Designing a nanobody against the endoribonuclease YoeB

The nanobody covers a face of YoeB made of several strands, their neighboring loops and the C-terminal tail, a surface rich in aromatic side chains with charged ones alongside. YoeB is a bacterial toxin that cleaves messenger RNA. All structures and binding changes described here are computed, and none has been checked by experiment.

Target sequence: MEYRIFISKKVKKDLELIKSLPNLKKNVDNLLKLISKNPFQTPPTYEKFVGNYKGMYSRRINRQHRLVYKVEEESKAVIIVSMWNHYEF

Starting nanobody: QVQLVESGGGLVQAGGSLRLSCAASGRTDGLLLMGWFRQAPGKERESVAAIEALSGITHYADSVKGRFTISRDNSKNTVYLQMNSLKPEDTAVYYCAAKGLKPRDPSSSVVYWGQGTQVTVSS

Predicted starting complex, target first:
Amino acid sequence: MEYRIFISKKVKKDLELIKSLPNLKKNVDNLLKLISKNPFQTPPTYEKFVGNYKGMYSRRINRQHRLVYKVEEESKAVIIVSMWNHYEF
Amino acid sequence: QVQLVESGGGLVQAGGSLRLSCAASGRTDGLLLMGWFRQAPGKERESVAAIEALSGITHYADSVKGRFTISRDNSKNTVYLQMNSLKPEDTAVYYCAAKGLKPRDPSSSVVYWGQGTQVTVSS
């Protein structure tokens, strides 16, 4: 049974930007497929947020990029919260 | 919401070592990345080293690889920069920085900056 993927407005803009970056786009597409099947699949590893961000997770897209998502288990949904956030200062 | 306090700067001879510390306080549970930037007089601020809050993966500028080591004590929310084999070109104000999720809007992030600590390397 797959989880339904919801993409925040901010991440939709990020996805448009990476269309011209085929390796990054491929990595993101593969990661979304993996998350849809099982947001807790390991390998590959993921990291868990704690405290006020419990229920949120981070996965590696590449060396510099991370994907942050929130899992809504009761509705079998995943919200993609951020995609470029971990790379930029 | 997050405060960063640097320490450990000073005057050192070329070839010497210094260890910088950056203590984070406040709401640190949303932190993604902590690191060090530096700015020499008349130059742009540049990235030096960073460590990922969740994974512990480190990143370094080419100019400091092999000489500087970033590490973190997660239980104390303190990040260290061990600077060895210092050169006069390493002279700068060093700033601690942290990137974290916004407390009320985790689709957004915020960057916090320390006040800076001076490092001076004499020849």
């Amino acid at each position: 049974m797959e989880y339904r993927i919801f993409i925040s407005k901010k991440v939709k803009k990020d996805l448009e930007l990476i269309k011209s970056l085929p390796n990054l786009k491929k990595n993101v597409d593969n990661l979304l497929k993996l998350i849809s099947k099982n947001p807790f699949q390991t390998p590959p590893t993921y990291e868990k947020f704690v405290g006020n961000y419990k229920g949120m997770y981070s996965r590696r897209i590449n060396r510099q990029h991370r994907l942050v998502y929130k899992v809504e288990e009761e509705s079998k949904a995943v919200i993609i919260v951020s995609m470029w956030n971990h790379y930029e200062f | 919401q997050v405060q960063l306090v640097e320490s450990g700067g000073g005057l050192v001879q070329a070839g010497g070592s210094l260890r910088l510390s950056c203590a984070a306080s406040g709401r640190t549970d949303g932190l993604l990345l902590m690191g060090w930037f530096r700015q020499a007089p008349g130059k742009e601020r540049e990235s030096v080293a960073a460590i990922e809050a969740l994974s512990g993966i480190t990143h370094y500028a080419d100019s400091v690889k092999g000489r500087f080591t970033i590490s973190r004590d997660n239980s104390k929310n303190t990040v260290y920069l061990q600077m060895n084999s210092l050169k006069p070109e390493d002279t700068a104000v060093y700033y601690c920085a942290a990137k974290g999720l916004k407390p009320r809007d985790p689709s957004s992030s915020v960057v916090y900056w320390g006040q800076g600590t001076q490092v001076t390397v004499s020849s």

Residues are numbered sequentially along each chain, without an antibody scheme. At the start, CDR1 and CDR3 share target Phe49 and Tyr53, CDR2 meets target Glu47 and Arg66, and several binder side chains surround the target's terminal Phe89. Each variant mutates the best design so far.

The first variant, E52Q, changes the CDR2 glutamate that forms a salt bridge with target Arg66. Predicted affinity is far lower, and the complex cannot be modelled reliably. Glutamine keeps roughly the same shape but is neutral, which suggests that the charge matters.

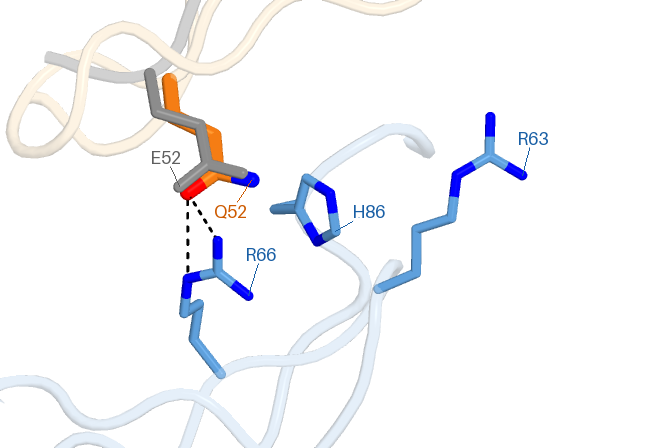
E52Q near target Arg63, Arg66 and His86, with the old side chain gray, the new one orange and target residues blue. In every panel, a dashed line is a polar contact in that particular model; the text counts only contacts that most of the models share.

E52S replaces the same partner of target Arg66 with a small hydroxyl side chain. The predicted loss is again large, with no dependable binding mode. Serine has neither the charge nor the reach of glutamate, so the missing salt bridge is the likely cause.

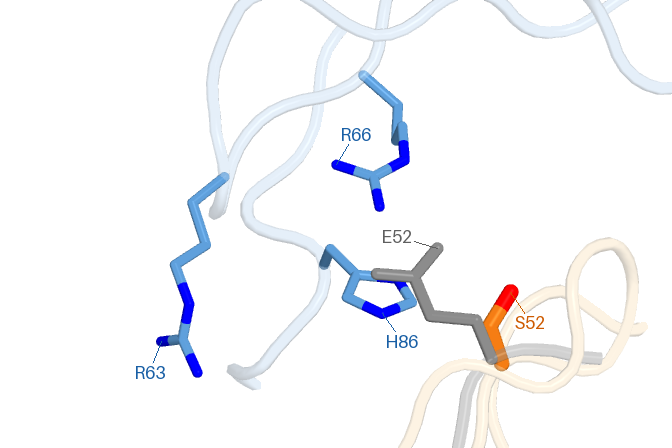
E52S beside target Arg63, Arg66 and His86.

L32S+A98L alters CDR1 Leu32, which rests against target Phe49 and His86, and CDR3 Ala98, which only grazes target Phe89. The predicted effect is strongly negative, and the nanobody's placement becomes uncertain. Lost hydrophobic cover or crowding by the new leucine could each be responsible.

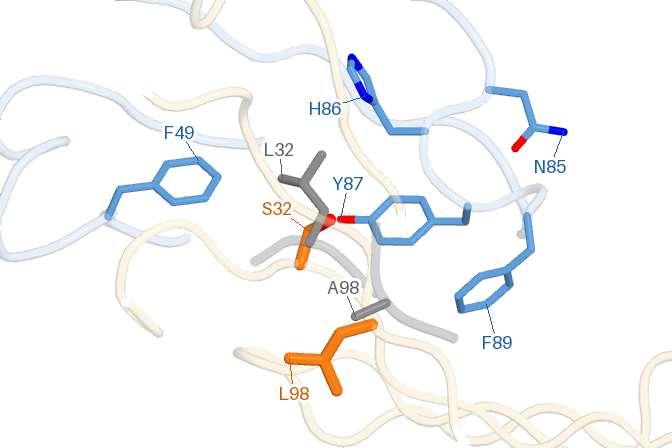
L32S+A98L with target Phe49, His86 and Phe89.

S109H puts histidine at a CDR3 position where serine makes no lasting contact. Predicted affinity is higher, and the mutation is carried forward. His109 hydrogen-bonds to target Ser82 and lies against target Trp84. A ring that offers both a polar nitrogen and a flat face seems to suit this spot, outweighing a lost backbone hydrogen bond between binder Leu101 and target Tyr53.

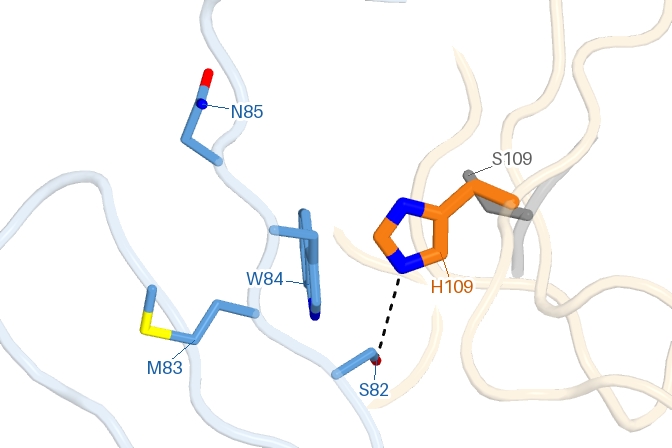
S109H next to target Ser82, Met83, Trp84 and Asn85.

G35V+I57F enlarges two residues that scarcely reach the target, Gly35 in CDR1 near target Phe89 and Ile57 in CDR2 near target Arg66. The result is a predicted gain, and both are kept. Val35 now meets target Phe89, Phe57 lies against target Arg63 and His86, and binder Glu52 adds a hydrogen bond to that histidine. Better filling of the interface probably helps, though neither mutation can be credited alone.

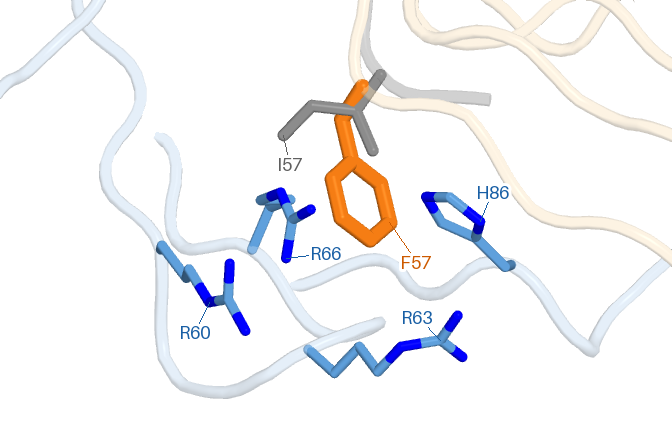
I57F among target Arg60, Arg63, Arg66 and His86.

In D29V+V35Q, the CDR1 aspartate being replaced hydrogen-bonds to the backbone and side chain of target Asn52 and touches target Tyr53, while Val35 contacts target Phe89. Predicted affinity is much lower. Both new residues retain the aromatic contacts, but valine cannot make the hydrogen bonds. That may explain the loss, as may placing a polar amide against a phenyl ring.

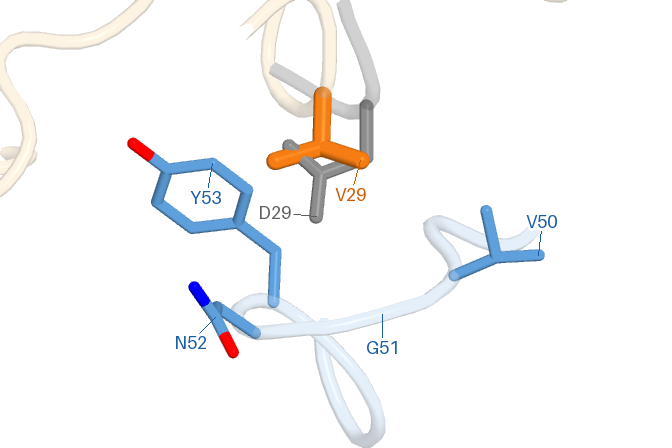
D29V by target Val50, Gly51, Asn52 and Tyr53.

L32M+V35H changes Leu32, now against target Phe49 and Trp84, together with Val35 beside target Phe89. A large predicted loss follows. Both replacements keep the same partners, while binder Phe57 trades target His86 for Arg60 and binder Glu52 leaves target Trp84. These modest shifts do not readily explain so large an effect.

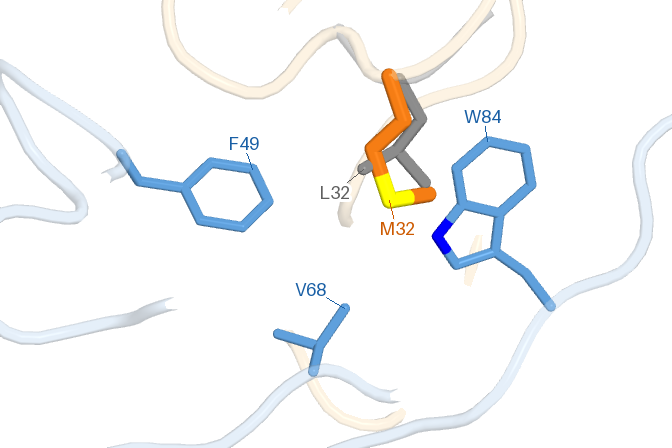
L32M with target Phe49, Val68 and Trp84.

D29P+L101E replaces the aspartate bonded to target Asn52 and the CDR3 leucine that covers target Phe49 and Tyr53. The predicted effect is strongly negative, and no trustworthy complex emerges. Proline cannot supply aspartate's hydrogen bonds, and glutamate would bring charge onto an aromatic patch, so either could be at fault.

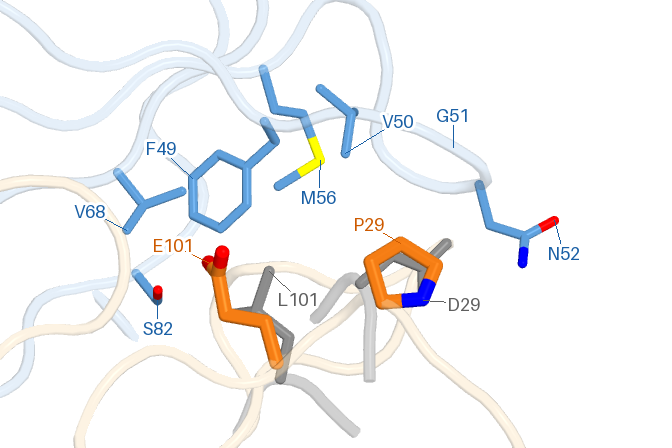
D29P+L101E laid onto the earlier design's pose, near target Phe49, Val50, Asn52 and Met56.

H109P exchanges the histidine that engages target Ser82 and Trp84. Predicted affinity is far lower. Proline still touches the tryptophan but loses the bond to the serine, and the hydrogen bond from binder Glu52 to target His86 also disappears. Packing alone seems insufficient here, and proline may also strain the loop.

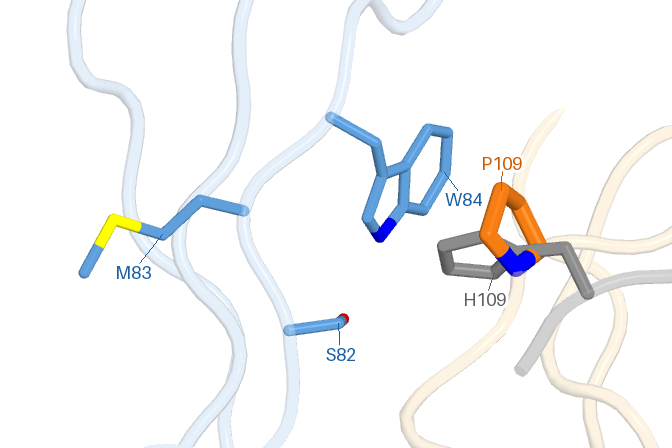
H109P beside target Ser82, Met83 and Trp84.

L33M alters a CDR1 leucine nestled among target Trp84, His86 and Phe89. This brings a predicted loss. Methionine keeps the first two partners but misses Phe89, and binder Phe57 slips off target His86. The branched shape of leucine probably fits this recess better.

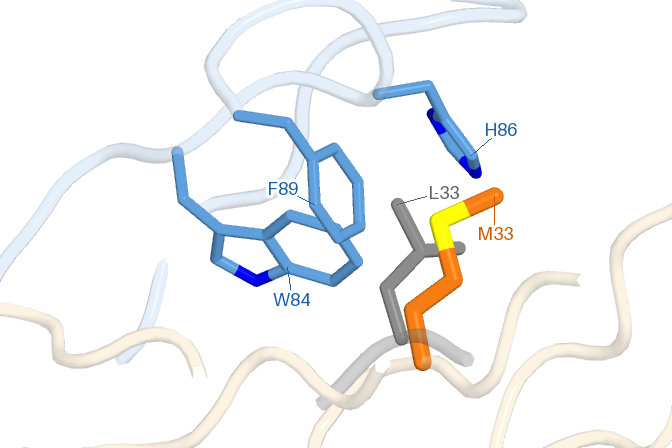
L33M among target Trp84, His86 and Phe89.

F57Y+L101F modifies Phe57, against target Arg63 and His86, and Leu101, against target Phe49 and Tyr53. Predicted affinity is about the same, so neither mutation is kept. Tyr57 hydrogen-bonds to target Arg63 and Phe101 extends to target Met56 and Val68, but binder His109 loses its bond to target Ser82. The gains and losses may cancel.

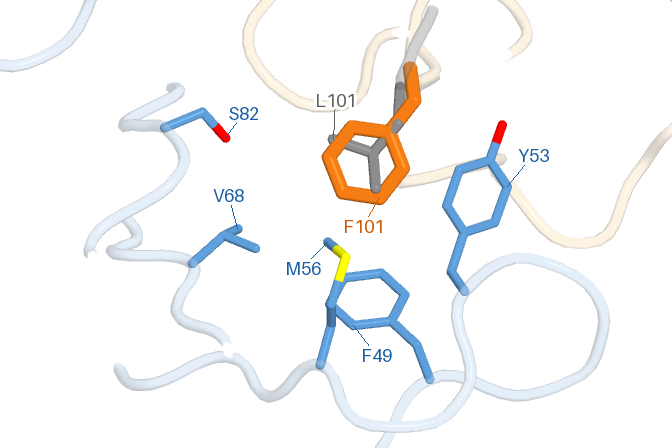
L101F with target Phe49, Tyr53, Met56 and Val68.

A50F+S108E changes a CDR2 alanine and a CDR3 serine, neither in regular contact with the target. The predicted effect is positive, and the pair joins the best design so far. Phe50 sits against target His86 and Tyr87, and Glu108 against target Lys10. Aromatic packing and opposite charges could both contribute, although no salt bridge to the lysine is seen.

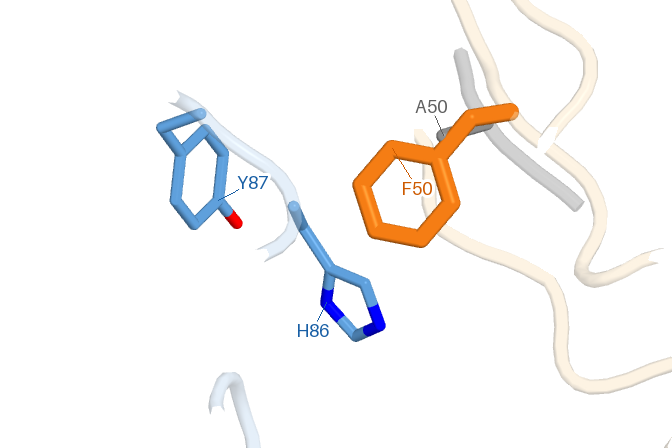
A50F next to target His86 and Tyr87.

L33F+E108V replaces the leucine among target Trp84, His86 and Phe89 and the new glutamate at target Lys10. The predicted loss is large. Phe33 no longer touches target His86, Val108 finds no stable partner, and binder Lys99 loses its hydrogen bond to the backbone of target Asn85. The ring may be too bulky for the recess, but its effect cannot be separated from removal of the glutamate.

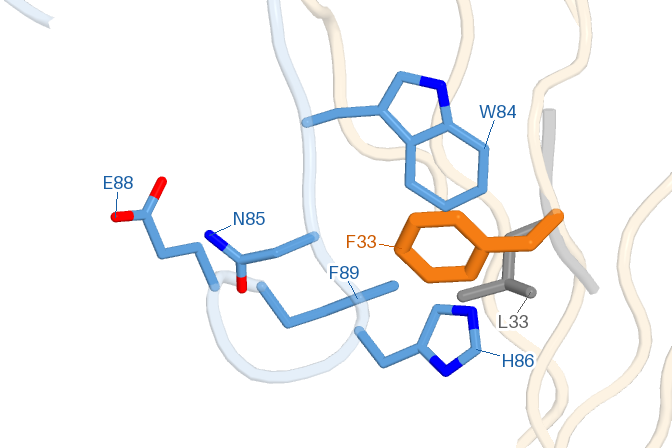
L33F near target Trp84, Asn85, His86 and Phe89.

E52Y+K99R changes Glu52, which pairs with target Arg66 and contacts Trp84 and His86, and CDR3 Lys99, which bonds to the target backbone at Asn85 and Glu88 and touches Phe89. Predicted affinity is lower. Tyr52 keeps those neighbors without the salt bridge, Arg99 loses the bond to target Asn85, and binder Phe57 parts from target Arg63 and His86. The larger side chains apparently make up only part of what is lost.

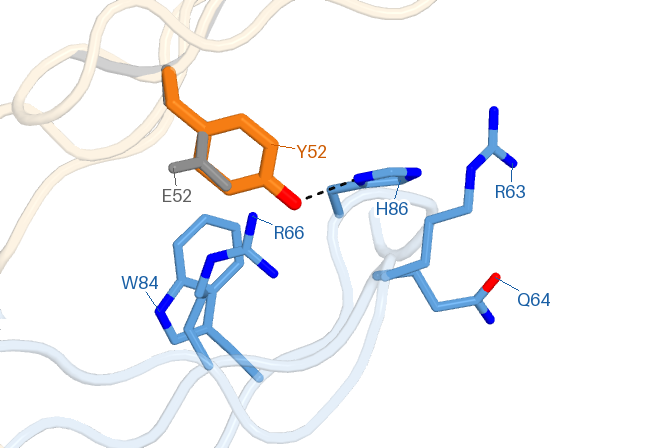
E52Y with target Arg63, Arg66, Trp84 and His86.

K102M removes the charge from a CDR3 lysine that just brushes target Tyr53. The predicted effect is neutral, and lysine stays. Methionine is equally peripheral, suggesting that this position contributes little.

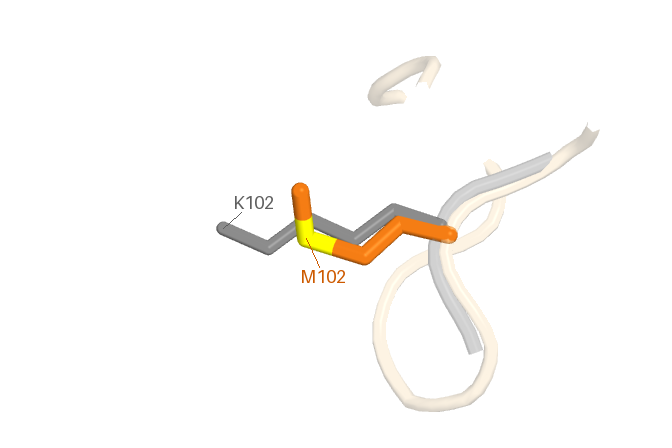
K102M, with no target residue close enough to be drawn.

V35G+F50A restores two starting residues, removing the valine at target Phe89 and the ring at target His86 and Tyr87. Predicted affinity is lower. Gly35 hardly reaches target Phe89, while Ala50 now touches it and binder His59 takes up target His86 and Tyr87. This rearrangement seems not to replace the lost bulk, so at least one of the two larger residues appears useful.

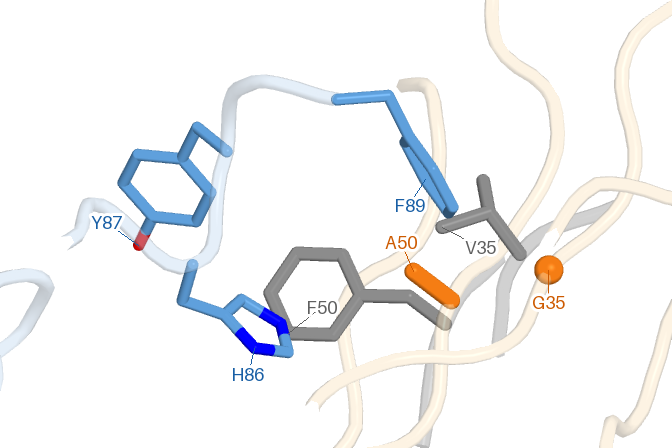
V35G+F50A near target His86, Tyr87 and Phe89.

L32E+K99Y substitutes the leucine on target Phe49 and Trp84 and the lysine that holds the backbone of the target's tail. A large predicted loss results, with no reliable placement of the nanobody. Burying a carboxylate among aromatic rings is probably costly, and tyrosine is unlikely to reproduce lysine's hydrogen bonds.

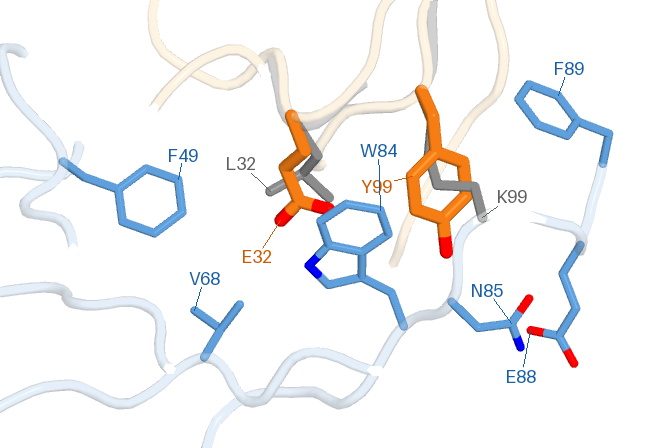
L32E+K99Y laid onto the earlier design's pose, with target Phe49, Trp84, Asn85, Glu88 and Phe89.

The best design overall carries G35V+A50F+I57F+S108E+S109H. Its predicted affinity is far higher than that of the starting nanobody, and its interface is modelled with confidence.

Final nanobody: QVQLVESGGGLVQAGGSLRLSCAASGRTDGLLLMVWFRQAPGKERESVAFIEALSGFTHYADSVKGRFTISRDNSKNTVYLQMNSLKPEDTAVYYCAAKGLKPRDPSEHVVYWGQGTQVTVSS

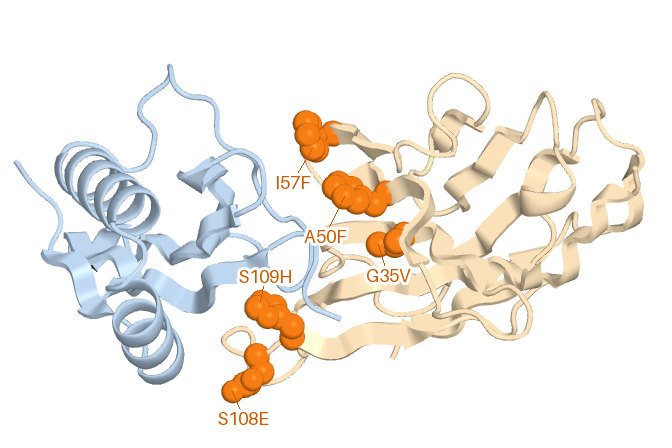
The whole final complex, with the target pale blue, the binder pale orange and side chains that differ from the start as orange spheres.

Against this face of YoeB, the predictions favor well-placed polar anchors around closely fitted hydrophobic packing. The clearest evidence supports a glutamate at binder position 52 for target Arg66, a histidine at 109 for target Ser82 and Trp84, and a leucine at 33 among the rings of the target's tail. Paired mutations give less direct support to binder Asp29 at target Asn52, binder Lys99 along the tail's backbone, and binder Leu32 and Leu101 over target Phe49. Binder Val35 with Phe57, and Phe50 with Glu108, bring predicted gains as pairs that extend the interface.

The predictions argue against neutralizing binder Glu52, removing the anchoring hydrogen bonds, or putting polar or charged side chains at binder positions 32, 35 and 101. Even leucine to methionine can be costly in a close fit, and added contacts need not raise predicted affinity when an existing hydrogen bond is lost along the way.